Redesigning an antibody Fv against a bacterial acyltransferase

The target is a bacterial acyltransferase, or possibly one domain of it. The site is built mostly from loops, which mix aromatic side chains with polar and charged ones.

Target sequence: MAIYGIGAYYQTDVSQDFINNNLVGTGWSINDAPEIHAYIRTLKVGDIVYIKSYSPSSPDIIVKGIGIIRDHIIISNSYVTCGRNVIWKNTEEIRVQKPSEKNNVRANTLYEEFHPDVQKFILNNI

Starting Fv: VH: QVQLVQSGAEVKKPGASVKVSCKAFGYTFTTYLIHWVRQAPGQGLEWVGWINGKNGETRYAQKFQGRVTMTRDTSISTAYMELSRLRSDDTAVYYCARTNIYAPIGMDSWGQGTMVTVSS VL: DIQMTQSPSSVSASVGDRVTIACQASQYDEGRFNWYQQRPGKAPQLLIYKASSLHSGVPSRFSGSGSGTDFTLTINSLQPEDFATYYCQQAGYDSYTFGGGTKLEIK

Predicted starting complex, target first:
């Protein structure tokens, strides 16, 4: 079991669409973002995913949902070109202070969460 | 074939309002934002705002907050921009353009533009 | 809102020249950065998205680069049809801000 952060802010904030349709994923074509497609396909059933956002004016990571990868099915629909089914456990918008050494929230659309403070926060709020 | 077709030119007096339409063809209207971008004669591009084709949510540039209203009608794949309390410096070509809600590709299709002239 | 500073405001060049146009964003925003070409009397057209990805049908003599707050558009071996105005744009996160434009004129 691992914890992953995924962004949902492309042209606008689409996190509510992810929540309402029980999914996460990307809208990029495989040609434009093959690495994100590969990453989504490797997520395991039972892995924890959280929707992350980061405001330039705030020291916080904004968590817009915390859920669990439901199954091994790769979905493609009007919301995502490549995605995964999610069981949402917490859909309240909550905030955690970004550790000063963590610099990948805005740089990476999808990342495995290795920071112990953020892991602890996500696990305490699932 | 993807196409955005806008309503015709408008001439207005200061203090009036104008409503410009943008009809979409050749794609699923509800998976895109429709942006409005204006260009005064001899000037650069200025973003006015967007409307979400799916849910009708809007975002306006701060400069236009309180004077602009964007709406859409999904049954005819059409977006509208209304600008009120017009003044001479609102004279511009107004473009609509689309972006995919779920991908950051940019404004990949543009309408032909609608000239709005505000003169006394 | 993010502010965009585009330079130069105009440039004169000859066919075959290499031209570089710069944009600077007031804040860092993940390279959600686009370039547009506008020919006189026409609507703008997308050239480059995601800082360096060419839009479908755009000739390979156009390239984009940059990261952080500093981005460039380069035209290698300028052609007659490239004489137009170019705009950068930062996109997403509540705003869509264009640079002031760069008019590319024939020398």
């Amino acid at each position: 079991m691992a914890i992953y952060g995924i962004g949902a802010y492309y042209q606008t904030d689409v996190s509510q669409d992810f929540i309402n349709n029980n999914l996460v994923g990307t809208g990029w074509s495989i040609n434009d973002a093959p690495e994100i497609h590969a990453y989504i396909r490797t997520l395991k059933v039972g892995d924890i995913v959280y929707i992350k956002s980061y405001s330039p004016s705030s020291p916080d990571i904004i968590v817009k949902g915390i859920g669990i990868i439901r199954d091994h099915i790769i979905i493609s629909n009007s919301y995502v070109t490549c995605g995964r089914n999610v069981i949402w456990k917490n859909t309240e918008e909550i905030r955690v202070q970004k550790p000063s050494e963590k610099n990948n929230v805005r740089a990476n659309t999808l990342y495995e969460e290795f920071h112990p403070d953020v892991q602890k926060f996500i696990l305490n709020n699932i | 074939q993807v196409q955005l077709v806008q309503s015709g030119a408008e001439v207005k007096k200061p203090g009036a309002s104008v409503k410009v339409s943008c009809k979409a063809f050749g794609y699923t209207f509800t998976t895109y934002l429709i942006h409005w971008v204006r260009q005064a004669p001899g000037q650069g591009l200025e973003w006015v705002g967007w409307i979400n084709g799916k849910n009708g949510e809007t975002r306006y540039a701060q400069k236009f907050q309180g004077r602009v209203t964007m709406t859409r009608d999904t049954s005819i794949s059409t977006a509208y921009m209304e600008l009120s309390r017009l003044r001479s410096d609102d004279t511009a070509v107004y473009y609509c353009a689309r972006t995919n809600i779920y991908a950051p590709i940019g404004m990949d299709s543009w309408g032909q533009g609608t000239m709005v002239t505000v003169s006394s | 809102d993010i502010q965009m500073t585009q330079s130069p405001s105009s440039v004169s060049a000859s066919v075959g020249d290499r031209v570089t146009i710069a944009c600077q964003a007031s804040q860092y925003d993940e390279g959600r950065f686009n370039w547009y070409q506008q020919r006189p009397g026409k609507a703008p057209q997308l050239l480059i998205y995601k800082a360096s990805s060419l839009h479908s049908g755009v000739p390979s003599r156009f390239s984009g680069s940059g990261s952080g707050t500093d981005f460039t558009l380069t035209i290698n071996s300028l052609q007659p049809e490239d004489f137009a105005t170019y705009y950068c744009q930062q996109a997403g996160y509540d705003s869509y801000t264009f640079g002031g434009g760069t008019k590319l004129e024939i020398k």

Antibody residues carry the prefix HC (heavy chain) or LC (light chain), and unprefixed residues belong to the target. Numbering is sequential along each chain. All structures and outcomes are computed rather than measured, with each effect obtained by comparing how predicted interfaces score. Each mutant is made from and compared with the incumbent, the best design so far.

The first mutant, HC L33Y in CDR-H1, scores far below the starting design. HC Leu33 rests against Gln11, whereas the tyrosine mutant cannot be placed reliably on the target. The larger ring may not fit here, although there are no dependable contacts to confirm this.

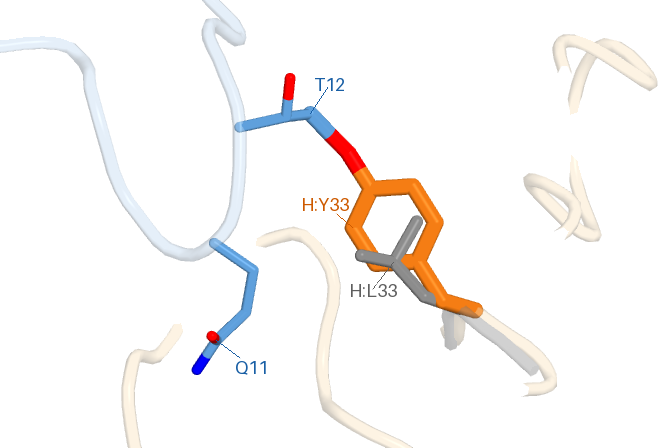
HC L33Y is shown near Gln11 and Thr12, with the old side chain gray, the new one orange and target residues blue. In every panel, a dashed line is a polar contact in that particular model; some don't hold up in repeat predictions, and the text doesn't count them.

LC Y93R, in CDR-L3, scores above the starting design and becomes the incumbent. Arginine lies against Tyr9 as the tyrosine did, and adds a backbone hydrogen bond to it. Contacts around Gln11 also rearrange, while HC Lys54 loses its salt bridge to Asp17. The gain may reflect better seating on the loop that carries Tyr9 and Gln11.

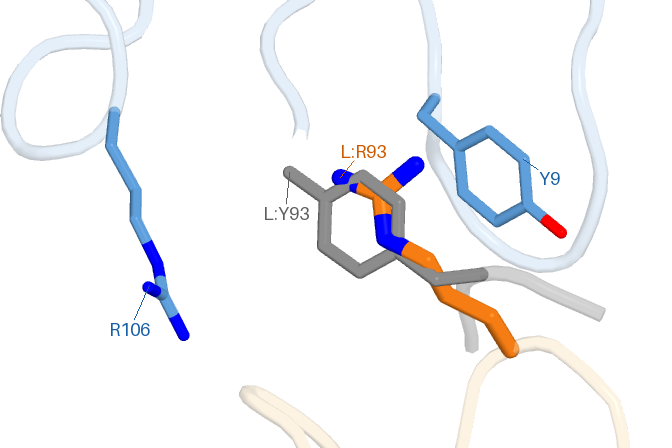
LC Y93R is shown with Tyr9 and Arg106.

At the same position, LC R93L scores below the incumbent. Leucine still touches Tyr9, but the backbone hydrogen bond disappears, and HC Pro104 loses contact with Tyr10 and Gln11. Since both tyrosine and leucine offer packing alone, arginine's advantage plausibly lies in the backbone geometry it permits.

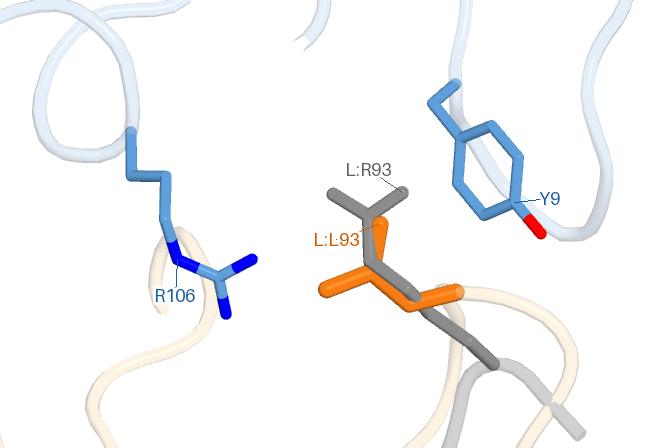
LC R93L is shown with Tyr9 and Arg106.

The CDR-L1 change LC E30G also scores below the incumbent. Glutamate lies along Arg106 and forms a salt bridge with it, while glycine makes no lasting contact. Removing the side chain sacrifices both packing and charge pairing, which probably explains the decline.

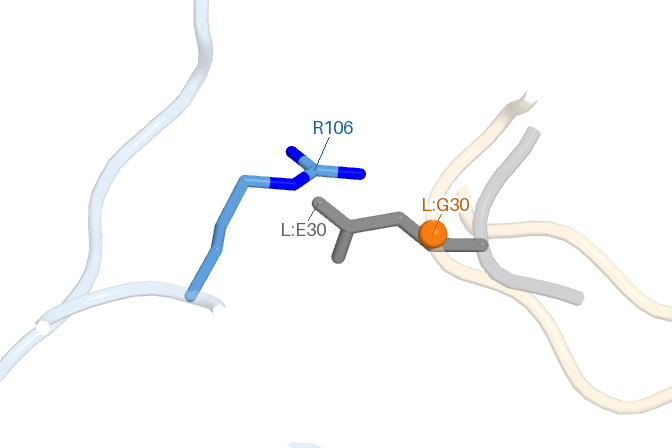
LC E30G is shown with Arg106.

The double mutant HC T31Y/Y102I scores far below the incumbent. Beforehand, HC Thr31 in CDR-H1 touches Ser78. HC Tyr102 in CDR-H3 nestles among Val14, Asp17 and Tyr79, hydrogen bonds to Asp17 and pairs its backbone with that of Gly27. The mutant has no reliably predicted arrangement. Losing the polar ring is a plausible cause, but crowding by the new tyrosine could also contribute.

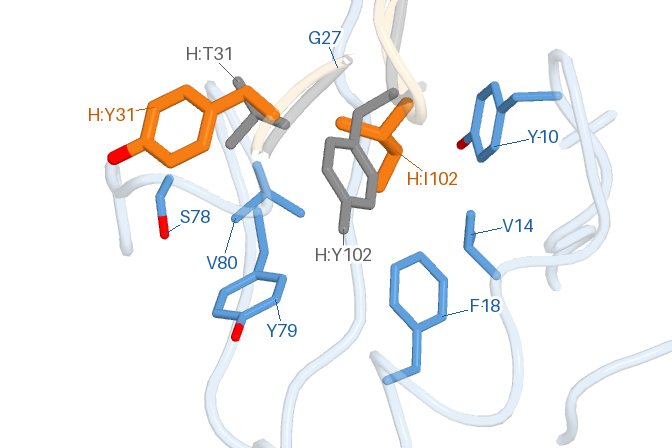
HC T31Y/Y102I is shown with target residues including Val14, Gly27, Ser78 and Tyr79.

Combining CDR-H3 and CDR-L1 changes, HC A103V/LC E30Y scores below the incumbent. HC Ala103 touches Gly27 and Trp28, whereas valine retains only Gly27. The new tyrosine lies against Arg106 and Ala107 but cannot form glutamate's salt bridge. Packing may be a poor substitute for that charge pair, though the two effects cannot be separated.

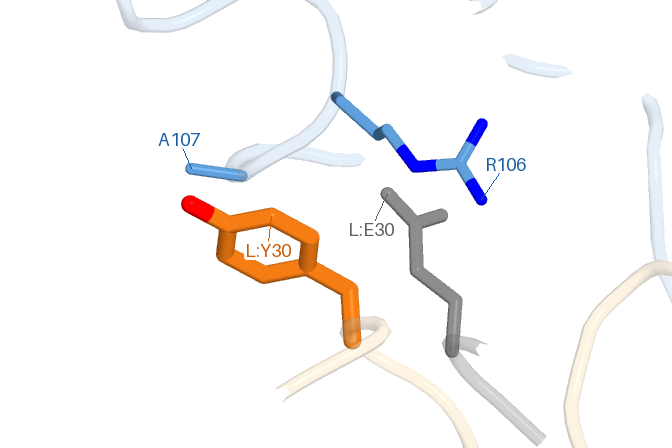
LC E30Y is shown with Arg106 and Ala107.

HC P104L/LC E30Q likewise scores below the incumbent. In CDR-H3, proline fits against Tyr10, Gln11 and Trp28; leucine keeps the aromatic neighbors but loses Gln11. Glutamine, similar to glutamate in size but neutral, only grazes Arg106. This again suggests that the negative charge matters, although losing the rigid proline may share the blame.

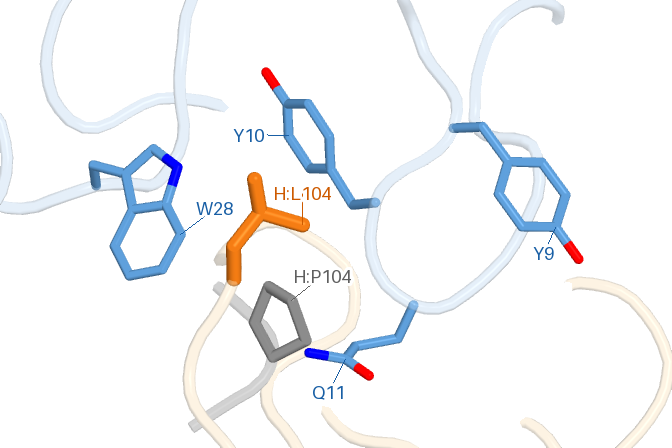
HC P104L is shown with Tyr9, Tyr10, Gln11 and Trp28.

With HC K54H, in CDR-H2, the design scores about level with the incumbent, and lysine stays. Lysine contacts Asp17 and Tyr79 and hydrogen bonds to the latter. Histidine instead hydrogen bonds to Asp17, so one polar arrangement appears to replace another of similar worth.

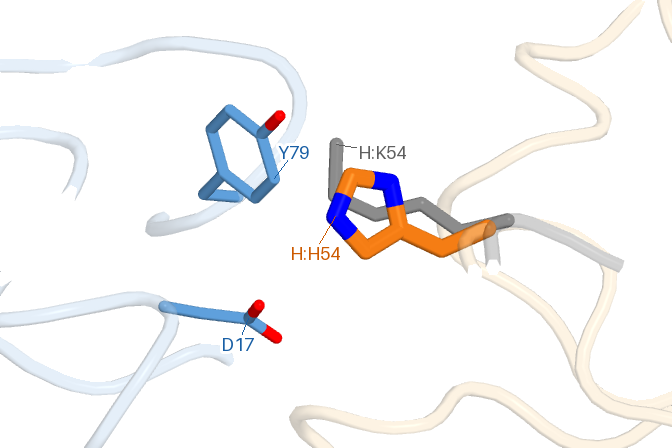
HC K54H is shown with Asp17 and Tyr79.

LC R32Y/K50R scores below the incumbent. In CDR-L1, tyrosine trades arginine's hydrogen bond to the Tyr10 backbone for one to the Tyr9 backbone, and leans on Tyr10. In CDR-L2, the new arginine stays against Trp28 but loses lysine's salt bridge to Asp32 and its hydrogen bond to that residue's backbone. Conserving charge thus need not conserve contacts, though either change could cause the decline.

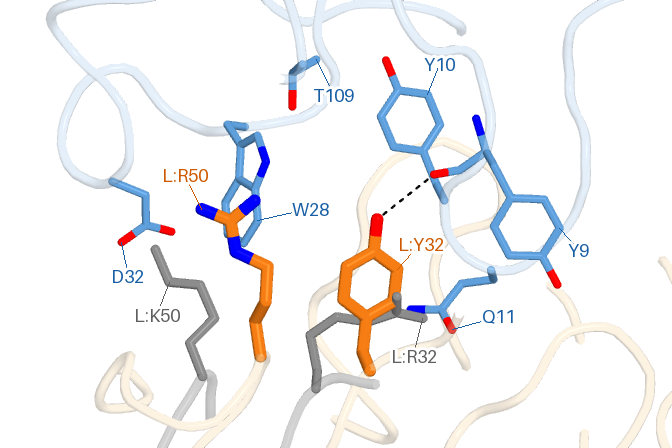
LC R32Y/K50R is shown with target residues including Tyr9, Tyr10, Trp28 and Asp32.

Nearby in CDR-L2, LC S53K scores below the incumbent. Serine only brushes Asp32; lysine presses against it without forming the salt bridge their charges suggest. Elsewhere, HC Tyr102 loses its backbone bond to Gly27. The longer side chain may shift the interface without supplying a compensating charge pair of its own.

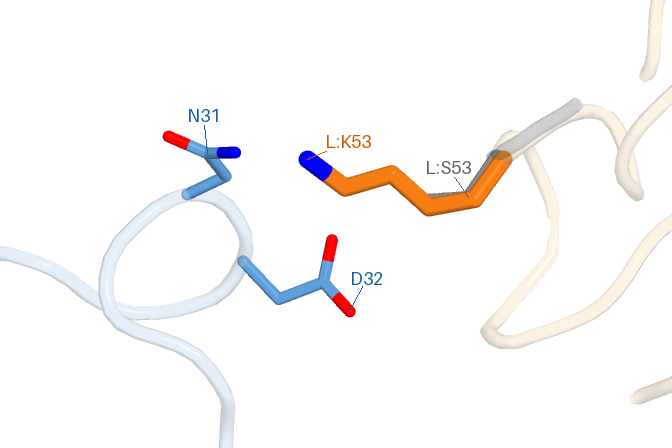
LC S53K is shown with Asn31 and Asp32.

HC A103K/LC R32F scores above the incumbent, and both changes are carried forward. Lysine keeps alanine's contact with Gly27, gives up Trp28 and reaches the Asn77 backbone with a hydrogen bond. Phenylalanine loses arginine's bond to the Tyr10 backbone but settles against Tyr10 and Trp28. The salt bridge from HC Lys54 to Asp17 also returns. A long hydrogen bond donor and a ring among rings both seem well matched to their surroundings, but this mutant cannot apportion the credit.

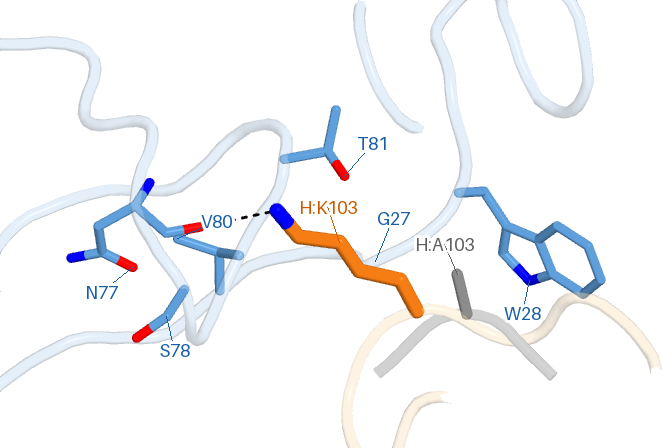
HC A103K is shown with target residues including Gly27, Trp28, Asn77 and Val80.

HC K103S scores below this new incumbent. Serine makes a backbone hydrogen bond to Gln11 but loses Gly27 and Asn77, while HC Thr99 and HC Asn100 lose their bonds to Gln11. This single change supports a role for lysine, probably through its reach.

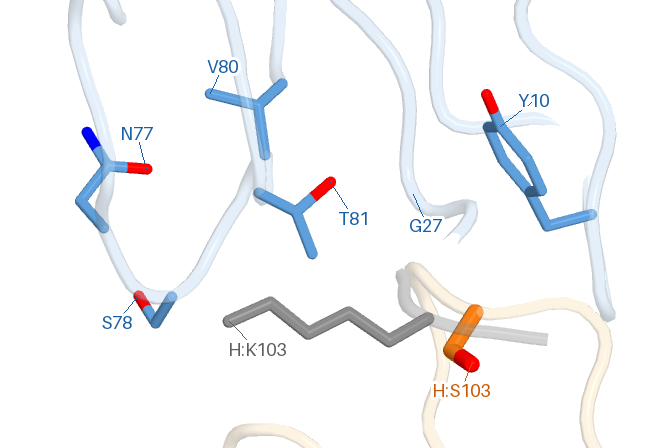
HC K103S is shown with target residues including Tyr10, Gly27 and Asn77.

The pair HC K103N/LC F32W also scores below the incumbent. Asparagine retains Gly27 but not the bond to Asn77, while tryptophan contacts Tyr10 and Trp28 as phenylalanine does. Asparagine may simply be too short, although a cost from the bulkier ring cannot be excluded.

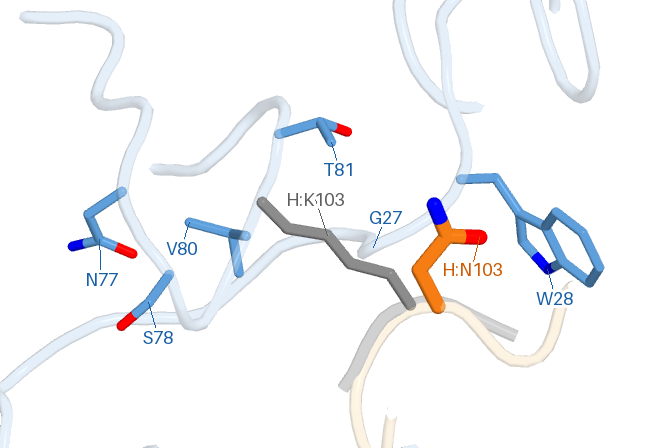
HC K103N is shown with target residues including Gly27, Trp28 and Asn77.

LC F32Y scores about the same as the incumbent and is not adopted. Tyrosine keeps the contact with Trp28 and loses that with Tyr10. The ring's more important partner therefore seems to be Trp28, and the added hydroxyl brings no evident benefit.

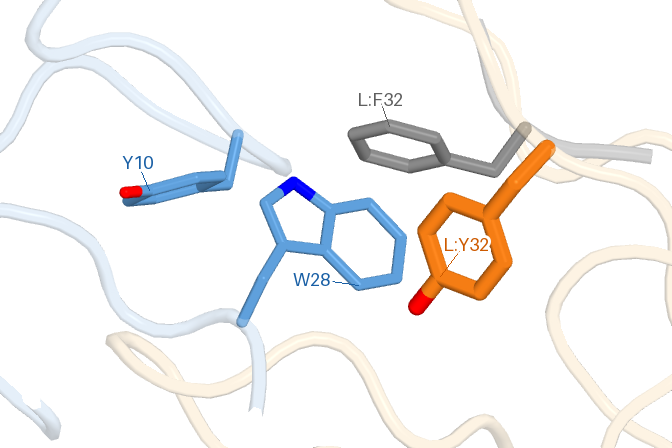
LC F32Y is shown with Tyr10 and Trp28.

HC N52H/Y102H scores on a par with the incumbent, which stays. In CDR-H2, both asparagine and histidine merely skim Thr12. HC His102 preserves the tyrosine's packing against Val14 and Tyr79 and its hydrogen bond to Asp17, though it no longer packs against Asp17 and the HC Lys54 salt bridge is lost. A ring able to donate a hydrogen bond, which isoleucine lacks, may be what this position needs.

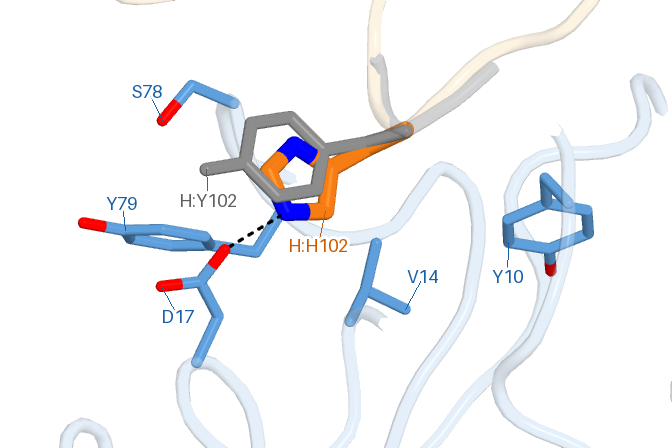
HC Y102H is shown with target residues including Val14, Asp17 and Tyr79.

In CDR-H1, HC T31L scores above the incumbent and is kept. Threonine scarcely reaches Ser78 in this background, whereas leucine rests against it. HC Lys103 also gains contact with Val80, while LC Glu30 loses a hydrogen bond to the Ala107 backbone. The longer aliphatic side chain probably improves the fit along the loop bearing Ser78 and Val80.

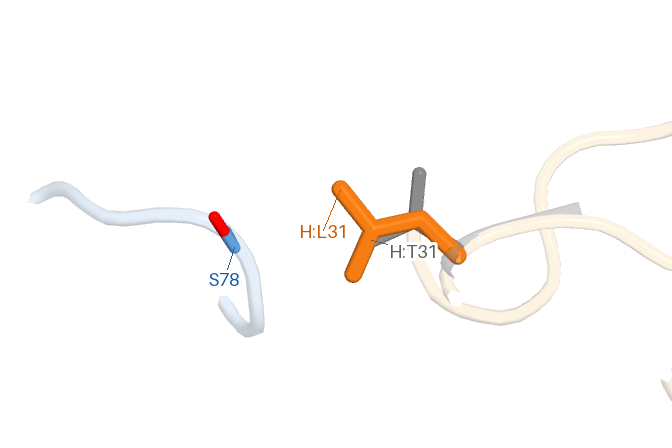
HC T31L is shown with Ser78.

The CDR-H3 change HC T99I scores about level with the incumbent, so threonine remains. Isoleucine replaces threonine's hydrogen bond to Gln11 with packing, and HC Asn100 loses its backbone bond to the same residue. The added nonpolar contact apparently offsets the polar losses.

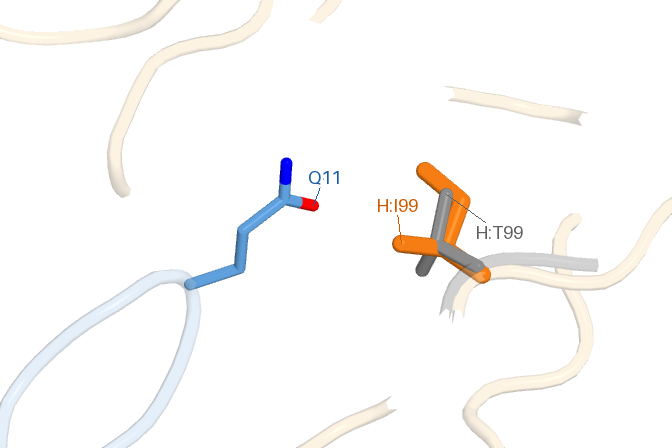
HC T99I is shown with Gln11.

The best design overall carries HC T31L/A103K and LC R32F/Y93R. It scores far above the starting design, and its interface is predicted with confidence.

Final Fv: VH: QVQLVQSGAEVKKPGASVKVSCKAFGYTFTLYLIHWVRQAPGQGLEWVGWINGKNGETRYAQKFQGRVTMTRDTSISTAYMELSRLRSDDTAVYYCARTNIYKPIGMDSWGQGTMVTVSS VL: DIQMTQSPSSVSASVGDRVTIACQASQYDEGFFNWYQQRPGKAPQLLIYKASSLHSGVPSRFSGSGSGTDFTLTINSLQPEDFATYYCQQAGRDSYTFGGGTKLEIK

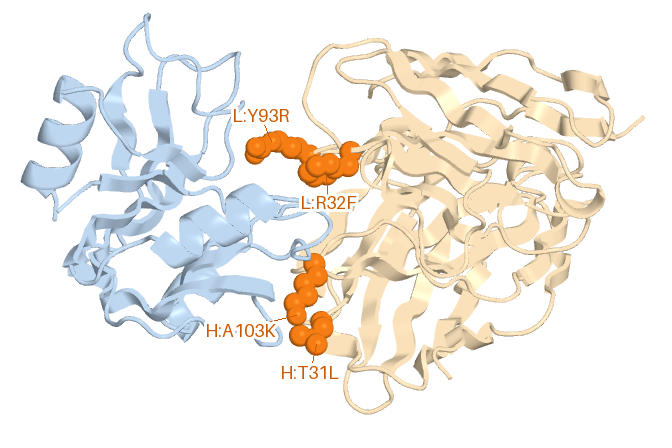
The final complex is shown with the target pale blue, the antibody pale orange and side chains that differ from the start as orange spheres.

Against this target, the predictions favor a binder that surrounds the loop from Tyr9 to Thr12. LC Arg93 engages Tyr9, HC Pro104 meets Tyr10, and HC Leu33, HC Thr99, HC Asn100 and LC Tyr96 gather around Gln11. On one flank, they favor a hydrogen bonding ring, tyrosine or histidine, at HC 102, a long lysine at HC 103 to reach Asn77, and leucine at HC 31 against Ser78. Elsewhere they favor glutamate at LC 30 opposite Arg106 and phenylalanine or tyrosine at LC 32 against Trp28, with LC Lys50 and the small LC Ser53 beside Asp32.

HC 52, HC 54 and HC 99 tolerate the alternatives tried. The predictions disfavor tyrosine at HC 33, leucine at LC 93, lysine at LC 53, shortening HC Lys103, removing the charge at LC 30, and combining tyrosine at HC 31 with isoleucine at HC 102.